Biochemist: A phenylalanine sits amid the hydrophobic side chains of this site, on a DUF6933 domain-containing protein from Bacillales.

The target is: MFIIGATQKVLKELQIAATDDVKVSKSLNEWHLNLFKIGRYQCLILINDLTLYSVVIPGVKKKDLANIGELLTHHLAENLLAEGIDSVLIEKFLEQGNEIVFTKTHNRSVVGVIIEIVKFIQIQYPTGKDIMGVVPVDLNKFNNGLIYSPTNYGNPNKLMKEHIQVAYSQPI

The starting design, a 66-residue minibinder, is: GLEQELKNIIIGRDLLIKQIDRLKAAVKKYSKSEVTAADVAEQAGTVEYPANVLAGLIAKFKRDLQ

Predicted structure:
């Protein structure tokens, strides 16, 4: 089961009620989600609470957000494959995304990393023409090669690969 | 406009400073044997990306001045 933290503003835009009493820990199944705009285009960012692995999806439409579970798992699969993670392990991990629970934001440091990534995207791609010309997998590879937290010196892409391999490749 | 381009340069500078600050923290942890030399080298490599973005923003500003 994926647990996704979002602000009340974002939950309202998604037309999703937050689930109360969700026990949260810093685990591989926990994420935060935000929405932001560049020009007229709505963009989505999903970030992992444990690894800080992030996936930016430019140009999401209302119909895509109505089917957000499929949107997220599709883009996660594409980006994780591009990181060189075994497709069998990706499939096992993404089975947790077949059930998604939304909760209120509960991790200020993760929310701070989202803001930093969004600012970095906005200065590189200030117009809708700029952001819609981006190959999303390439953007996400660059973002996941940066280190955003002084308490974690591993790159998000490296940490994500390591945690998925540890969790799903047993036994060797 | 040029004012927005200058604002973007300032934002890019601030993001680069953050990556440098993280490199400084990594070097401090390395001196305490809390991280490896490979960890510090990897962190140092990540500074190039925001540096290249900032250089590109400055180059665009110079081009738009004509």
């Amino acid at each position: 089961m994926f647990i996704i933290g979002a602000t009340q503003k974002v939950l309202k835009e998604l037309q999703i009620a937050a689930t109360d009493d969700v026990k949260v820990s810093k685990s591989l199944n926990e994420w935060h989600l935000n929405l932001f705009k560049i020009g007229r285009y709505q963009c989505l960012i999903l970030i992992n609470d444990l690894t800080l692995y992030s996936v930016v999806i430019p140009g999401v439409k209302k119909k895509d957000l109505a089917n957000i579970g499929e949107l997220l798992t599709h883009h996660l699969a594409e980006n994780l494959l591009a990181e060189g993670i075994d497709s069998v392990l990706i499939e096992k991990f993404l089975e947790q995304g077949n059930e998604i629970v939304f909760t209120k934001t509960h991790n200020r440091s993760v929310v701070g990393v989202i803001i930093e990534i969004v600012k970095f995207i906005q200065i590189q791609y200030p117009t809708g023409k700029d952001i819609m010309g981006v190959v999303p997998v390439d953007l996400n590879k660059f973002n996941n090669g940066l280190i955003y937290s002084p308490t974690n010196y591993g790159n998000p892409n490296k940490l994500m690969k390591e945690h998925i391999q540890v969790a799903y490749s047993q036994p060797i | 406009g040029l004012e927005q381009e200058l604002k973007n340069i300032i934002i890019g500078r601030d993001l680069l400073i953050k990556q440098i600050d993280r490199l400084k923290a990594a070097v401090k942890k390395y001196s305490k044997s809390e991280v490896t030399a490979a960890d510090v080298a990897e962190q140092a490599g990540t500074v190039e990306y925001p540096a290249n973005v900032l250089a590109g923003l400055i180059a665009k500003f110079k081009r738009d001045l004509q």

How do they meet?

Structural biologist: Binder helices 1 and 2 cover that phenylalanine, F120, its neighbour I123 and a target loop carrying L146 and I147. Every structure and binding effect here is computed, and none is measured. Each step is compared with the template, the best design so far.

Biochemist: Binder G12, in helix 1, grazes target I123. What does G12S do?

Structural biologist: It is expected to reduce affinity. The variant has no reliable placement on the target, so its contacts are unknown. There may be little room for a side chain here.

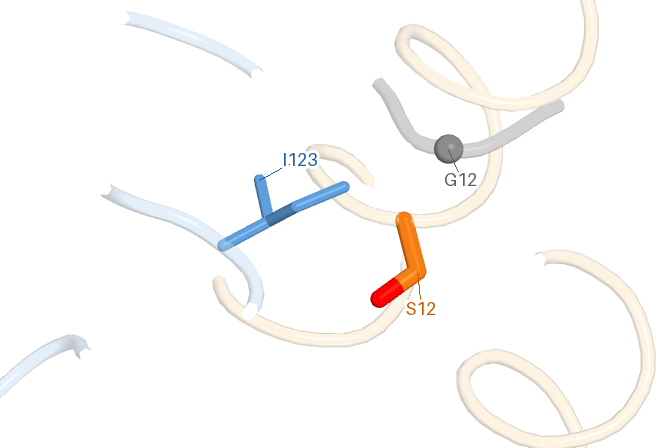
G12S beside target I123, with the variant overlaid on the earlier pose and the old residue in gray, the new in orange and the target's in blue. Only one of the repeated predictions is pictured each time, with dashes for its possible hydrogen bonds; the text goes by what most predictions agree on, which may be fewer bonds.

Biochemist: Further along helix 1, K29 brushes target P150 and T151. What about K29R?

Structural biologist: That is expected to be a weaker binder, and its pose is uncertain. The charge is unchanged, so arginine's broader tip may fit poorly by this loop.

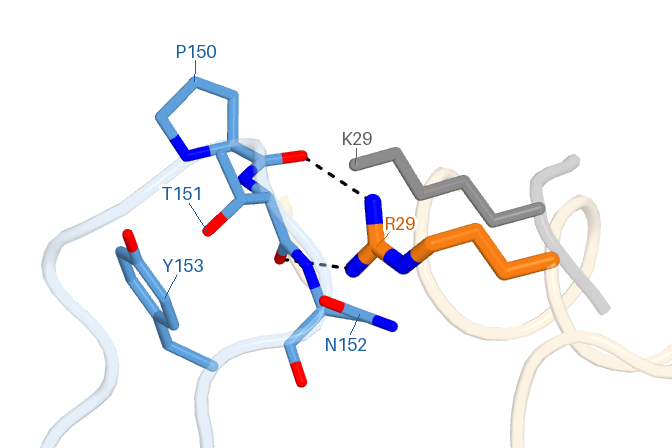
K29R with target P150, T151, N152 and Y153.

Biochemist: Binder N8 and L57 rest on target I123, and binder Q43 on target I147. How does N8R+Q43S+L57V fare?

Structural biologist: The combination is predicted to be damaging, and no dependable complex emerges. Shortening positions 43 and 57 could uncover both isoleucines, but I can't single out one change.

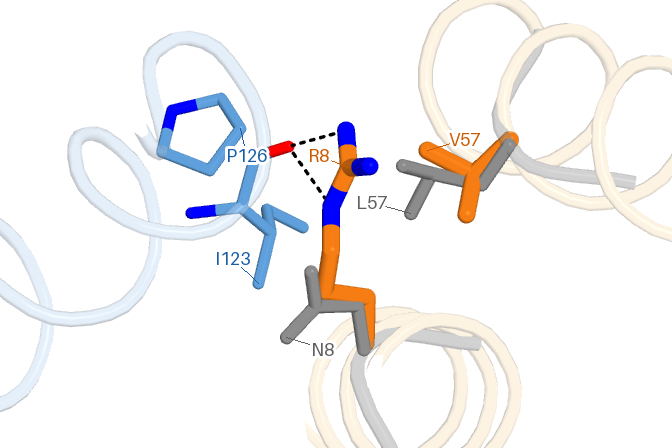
N8R+L57V with target I123 and P126.

Biochemist: And N8S alone, shortening the asparagine against target I123?

Structural biologist: Affinity is expected to fall. The binding geometry is unresolved, though serine may simply be too short to reach the isoleucine.

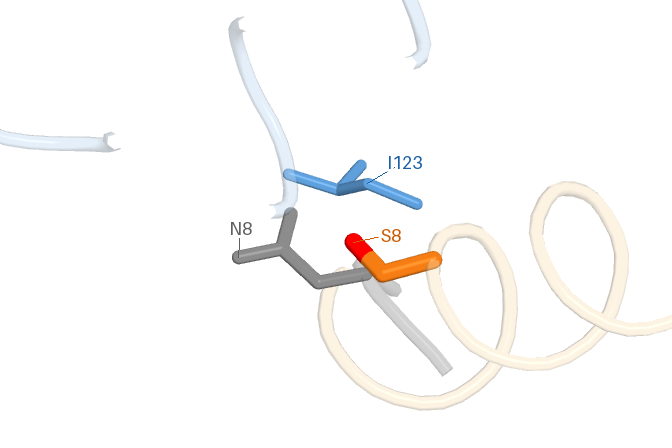
N8S next to target I123.

Biochemist: In helix 2, Y49 lies against target F120, F142 and L146 and hydrogen-bonds to Q124. What happens with Y49M?

Structural biologist: It is predicted to be damaging, with no trustworthy pose. Methionine is hydrophobic but has neither a flat ring for the phenylalanines nor a hydroxyl for the glutamine, and either loss could matter.

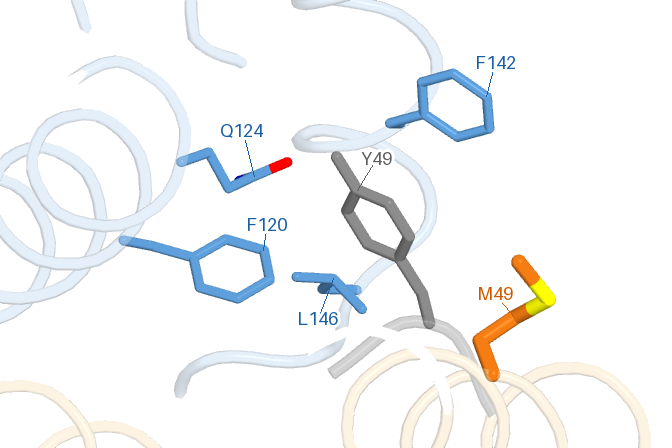
Y49M overlaid on the earlier pose, with target F120, Q124, F142 and L146.

Biochemist: Binder I11 meets target I123 from helix 1. What of I11K?

Structural biologist: Lysine is expected to weaken binding. The variant can't be placed with confidence, plausibly because a charged group is a poor partner for isoleucine's hydrocarbon surface.

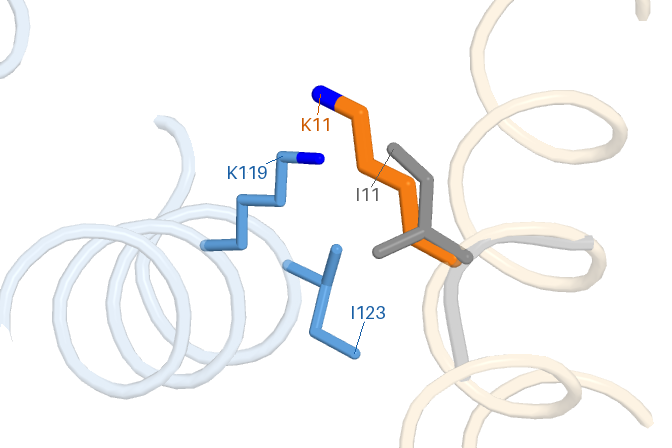
I11K overlaid on the earlier pose, with target K119 and I123.

Biochemist: Back to binder K29, at the edge of target P150 and T151. What does K29L give?

Structural biologist: It is predicted to be tolerated, with no real gain, so the starting design remains the template. Leucine skims target Y153. Among other shifts, binder Q43 gains a hydrogen bond to the target's G145 backbone, while binder E42 loses its salt bridge to target K158. Position 29 apparently needs no charge.

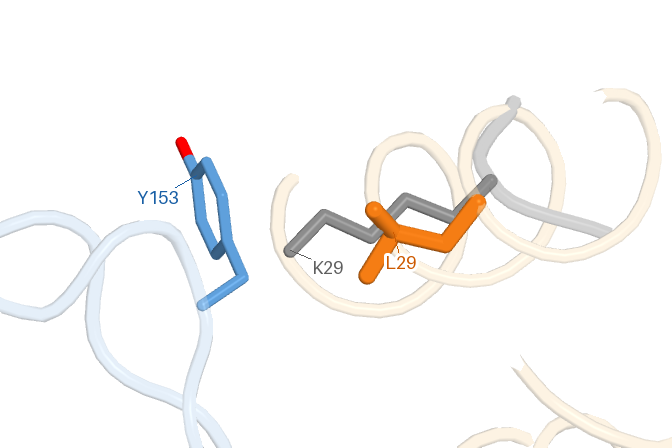
K29L near target Y153, with the old binder overlaid on the new pose.

Biochemist: And I11V, at the binder's contact with target I123?

Structural biologist: Affinity is expected to stay about the same, and the template keeps isoleucine. Valine still reaches I123. Set beside the lysine result, that suggests nonpolar character matters more than exact size.

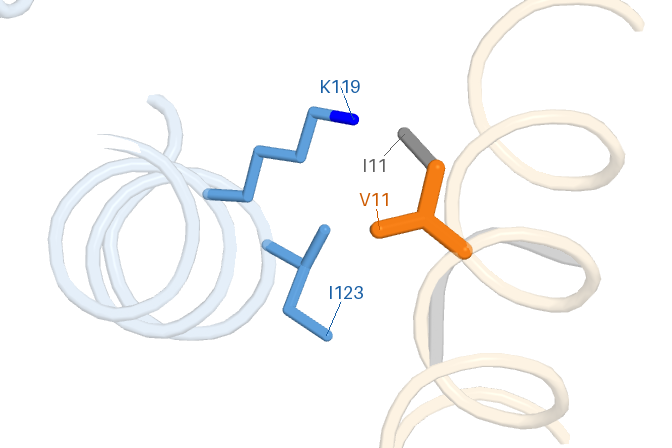
I11V with target K119 and I123.

Biochemist: In helix 1, Q19 hydrogen-bonds to the target's I147 backbone and A26 has no lasting contact. In helix 2, T46 lies on target G145 and L146. What about Q19R+A26L+T46N?

Structural biologist: That is expected to be a much stronger binder, and it becomes the template. R19 lies against target F120 and L146, L26 reaches I147, and N46 stays on L146. Binder Q43 gains a hydrogen bond to the target's G145 backbone, although binder R22 loses its bond to I147 and binder E42 its salt bridge. Fuller coverage of the hydrophobic surface probably outweighs those losses, but the credit belongs to the changes as a group.

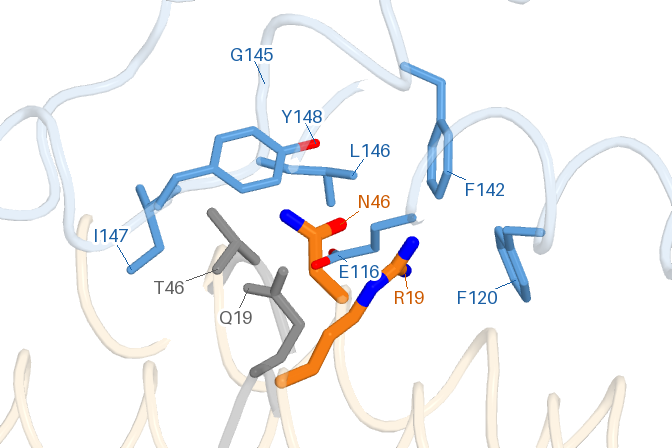
Q19R+T46N with target residues including F120, G145, L146 and I147.

Biochemist: With the binder's R19 now on target F120 and L146, what does R19Y do?

Structural biologist: It is expected to enhance affinity and is carried forward. Tyrosine keeps both partners, while binder K18 gains a salt bridge to target E116 and binder V53 regains target Q124. A rigid ring probably suits this nonpolar patch better than a flexible, charged chain.

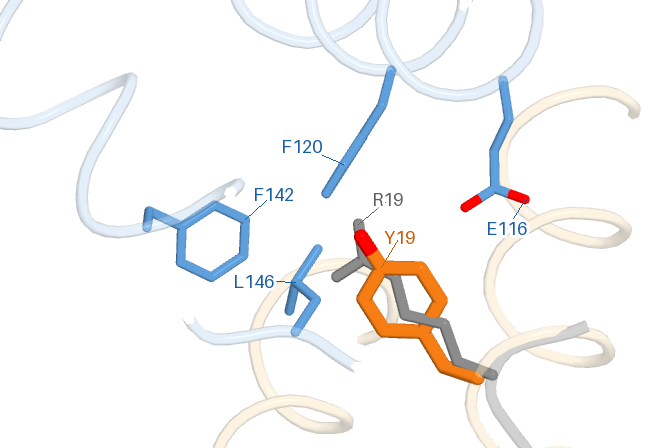
R19Y among target E116, F120, F142 and L146.

Biochemist: Binder P50 touches target F120 from within helix 2. How about P50Y?

Structural biologist: It is predicted to be advantageous and joins the template. Y50 stays on F120. Binder Y19 leaves that ring, and both it and binder R22 now hydrogen-bond to the target's I147 backbone, while binder L15 reaches target K119. Tyrosine may cover F120 better, and removing proline may also steady the helix.

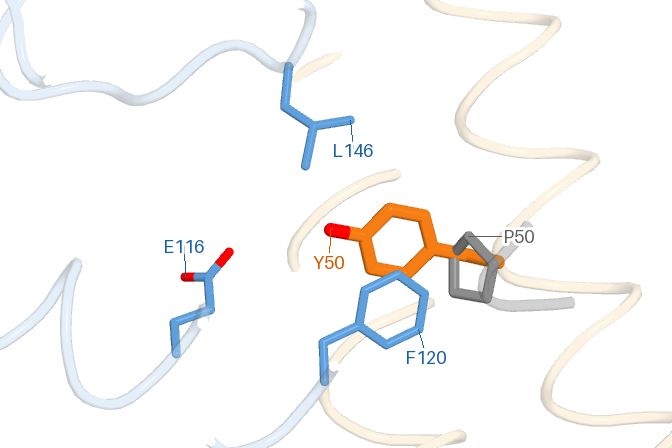
P50Y with target E116, F120 and L146.

Biochemist: In helix 1, A25 sits against target Y153. What follows from A25V?

Structural biologist: Valine is predicted to be tolerated without benefit, so alanine stays. It meets the same ring, and binder K29 picks up contacts with target N152 and Y153. Those additions don't explain the unchanged outcome.

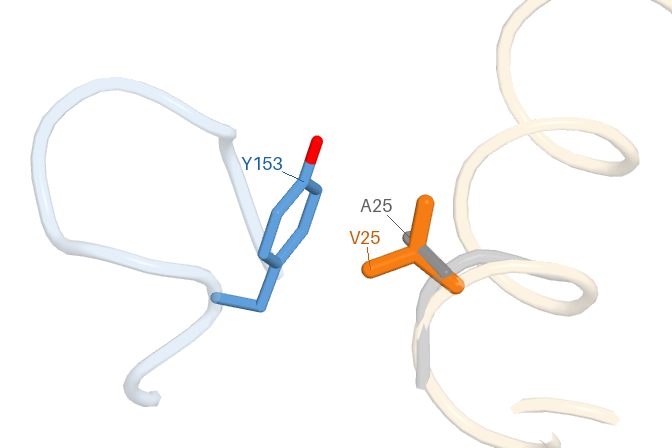
A25V beside target Y153.

Biochemist: Its neighbour L26 rests on target I147. What about L26F?

Structural biologist: That is expected to reduce affinity sharply. Phenylalanine still touches I147, but binder Y19 and Q43 lose their hydrogen bonds to the target loop's backbone, and binder L15 loses target K119. The bulkier ring may push the binder out of alignment.

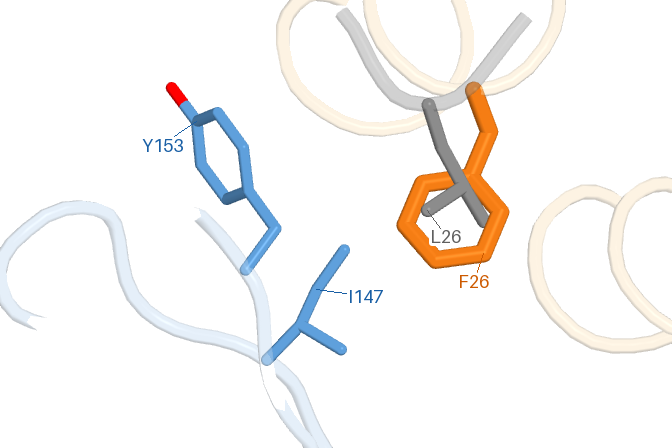
L26F with target I147 and Y153.

Biochemist: Helix 1 makes glancing contacts through G12 with target I123, K18 with target E116, and K29 with target N152 and Y153. What does G12Y+K18F+K29L do?

Structural biologist: It is expected to give a far weaker binder, with no credible pose. Tyrosine may crowd position 12, as serine perhaps does, and K18F removes a positive charge near E116. K29L alone is predicted to be tolerated in the starting design, which casts suspicion on the others without settling it.

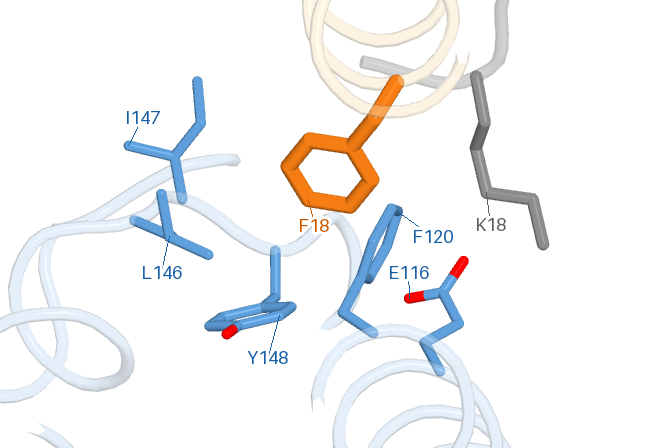
K18F with target E116, F120, L146, I147 and Y148.

Biochemist: Binder N46 leans on target L146. And N46G?

Structural biologist: It is predicted to be severely damaging. Glycine hardly reaches L146, and its flexibility may also loosen helix 2.

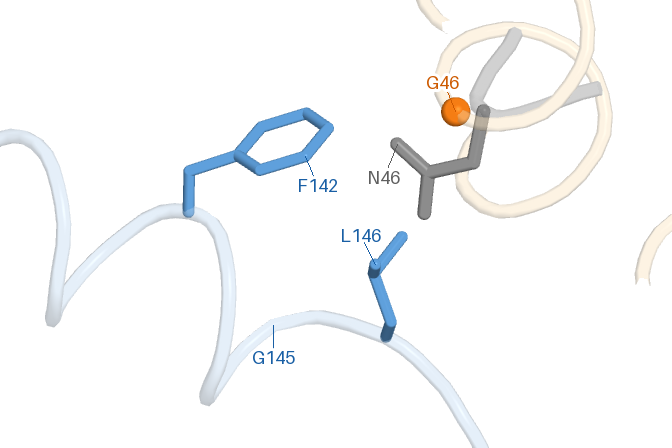
N46G with target F142, G145 and L146.

Biochemist: Binder I11 and L57 flank target I123, while binder Y19 lies on target L146 and I147 and bonds to the latter's backbone. What of I11W+Y19W+L57K?

Structural biologist: A large drop in affinity is expected. W11 shifts to target K119. W19 gives up I147, hydrogen-bonding to target E116 and touching F120, F142 and L146. K57 stays on I123 and bonds to its backbone. Meanwhile binder N8 loses I123, binder R22 its bond to I147, and binder Y49 its contact with F120. The tryptophans may displace well-fitted neighbours, though no change is isolated.

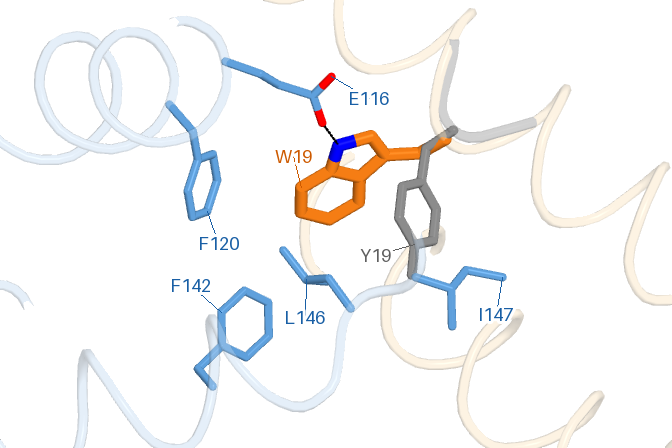
Y19W among target E116, F120, F142, L146 and I147.

Biochemist: In helix 1, L15 spans target E116, K119 and F120. How does L15V fare?

Structural biologist: It is predicted to be highly damaging. Valine retains only F120, and binder V53 loses target I123, although binder Y50 gains target F142. Leucine's extra reach seems important, and valine is also less suited to a helix.

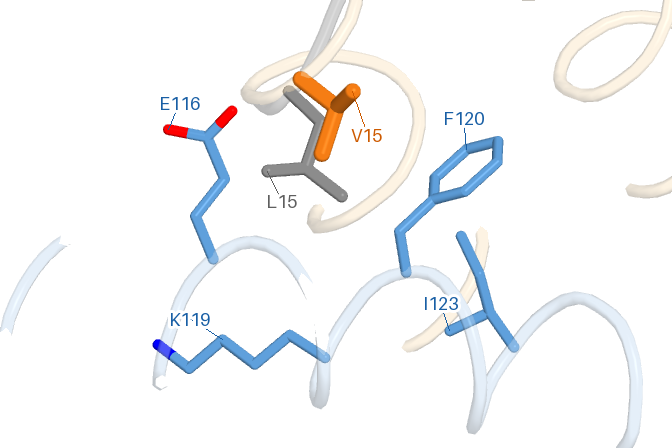
L15V with target E116, K119, F120 and I123.

Biochemist: Which design comes out best overall?

Structural biologist: The template carrying Q19Y+A26L+T46N+P50Y. It is expected to be a much stronger binder than the start, and its interface is modelled with confidence.

Its sequence is: GLEQELKNIIIGRDLLIKYIDRLKALVKKYSKSEVTAADVAEQAGNVEYYANVLAGLIAKFKRDLQ

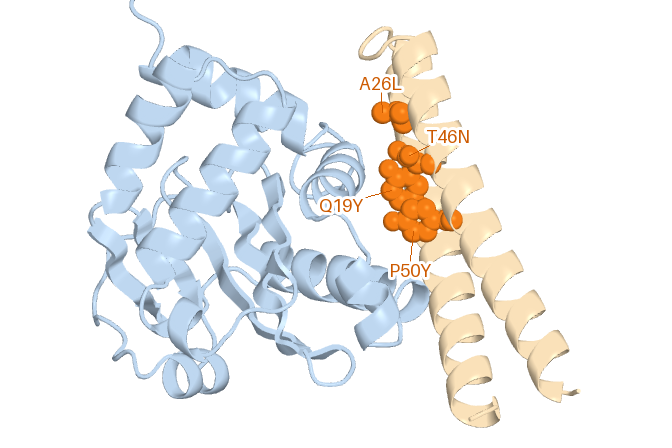
The whole final complex, with the target pale blue, the binder pale orange and side chains that differ from the start as orange spheres.

Biochemist: So what does this target want from a binder?

Structural biologist: The predictions favor close hydrophobic cover of target F120, supplied by binder L15, Y49, Y50 and V53, with Y49 also hydrogen-bonding to target Q124. Around target I123 they favor binder N8, L57 and a branched nonpolar residue at 11, either isoleucine or valine.

Along the target's G145 to I147 stretch, they favor packing combined with backbone hydrogen bonds. Binder Y19, R22 and Q43 provide both, L26 and N46 add packing, and R22 also pairs with target E116.

They disfavor trimming binder positions 8, 15 or 46, losing the tyrosine at 49, and placing lysine at 11, serine at 12, phenylalanine at 26 or arginine at 29. Extra contacts alone don't raise predicted affinity, so each side chain should fit its patch while leaving its neighbours' interactions intact.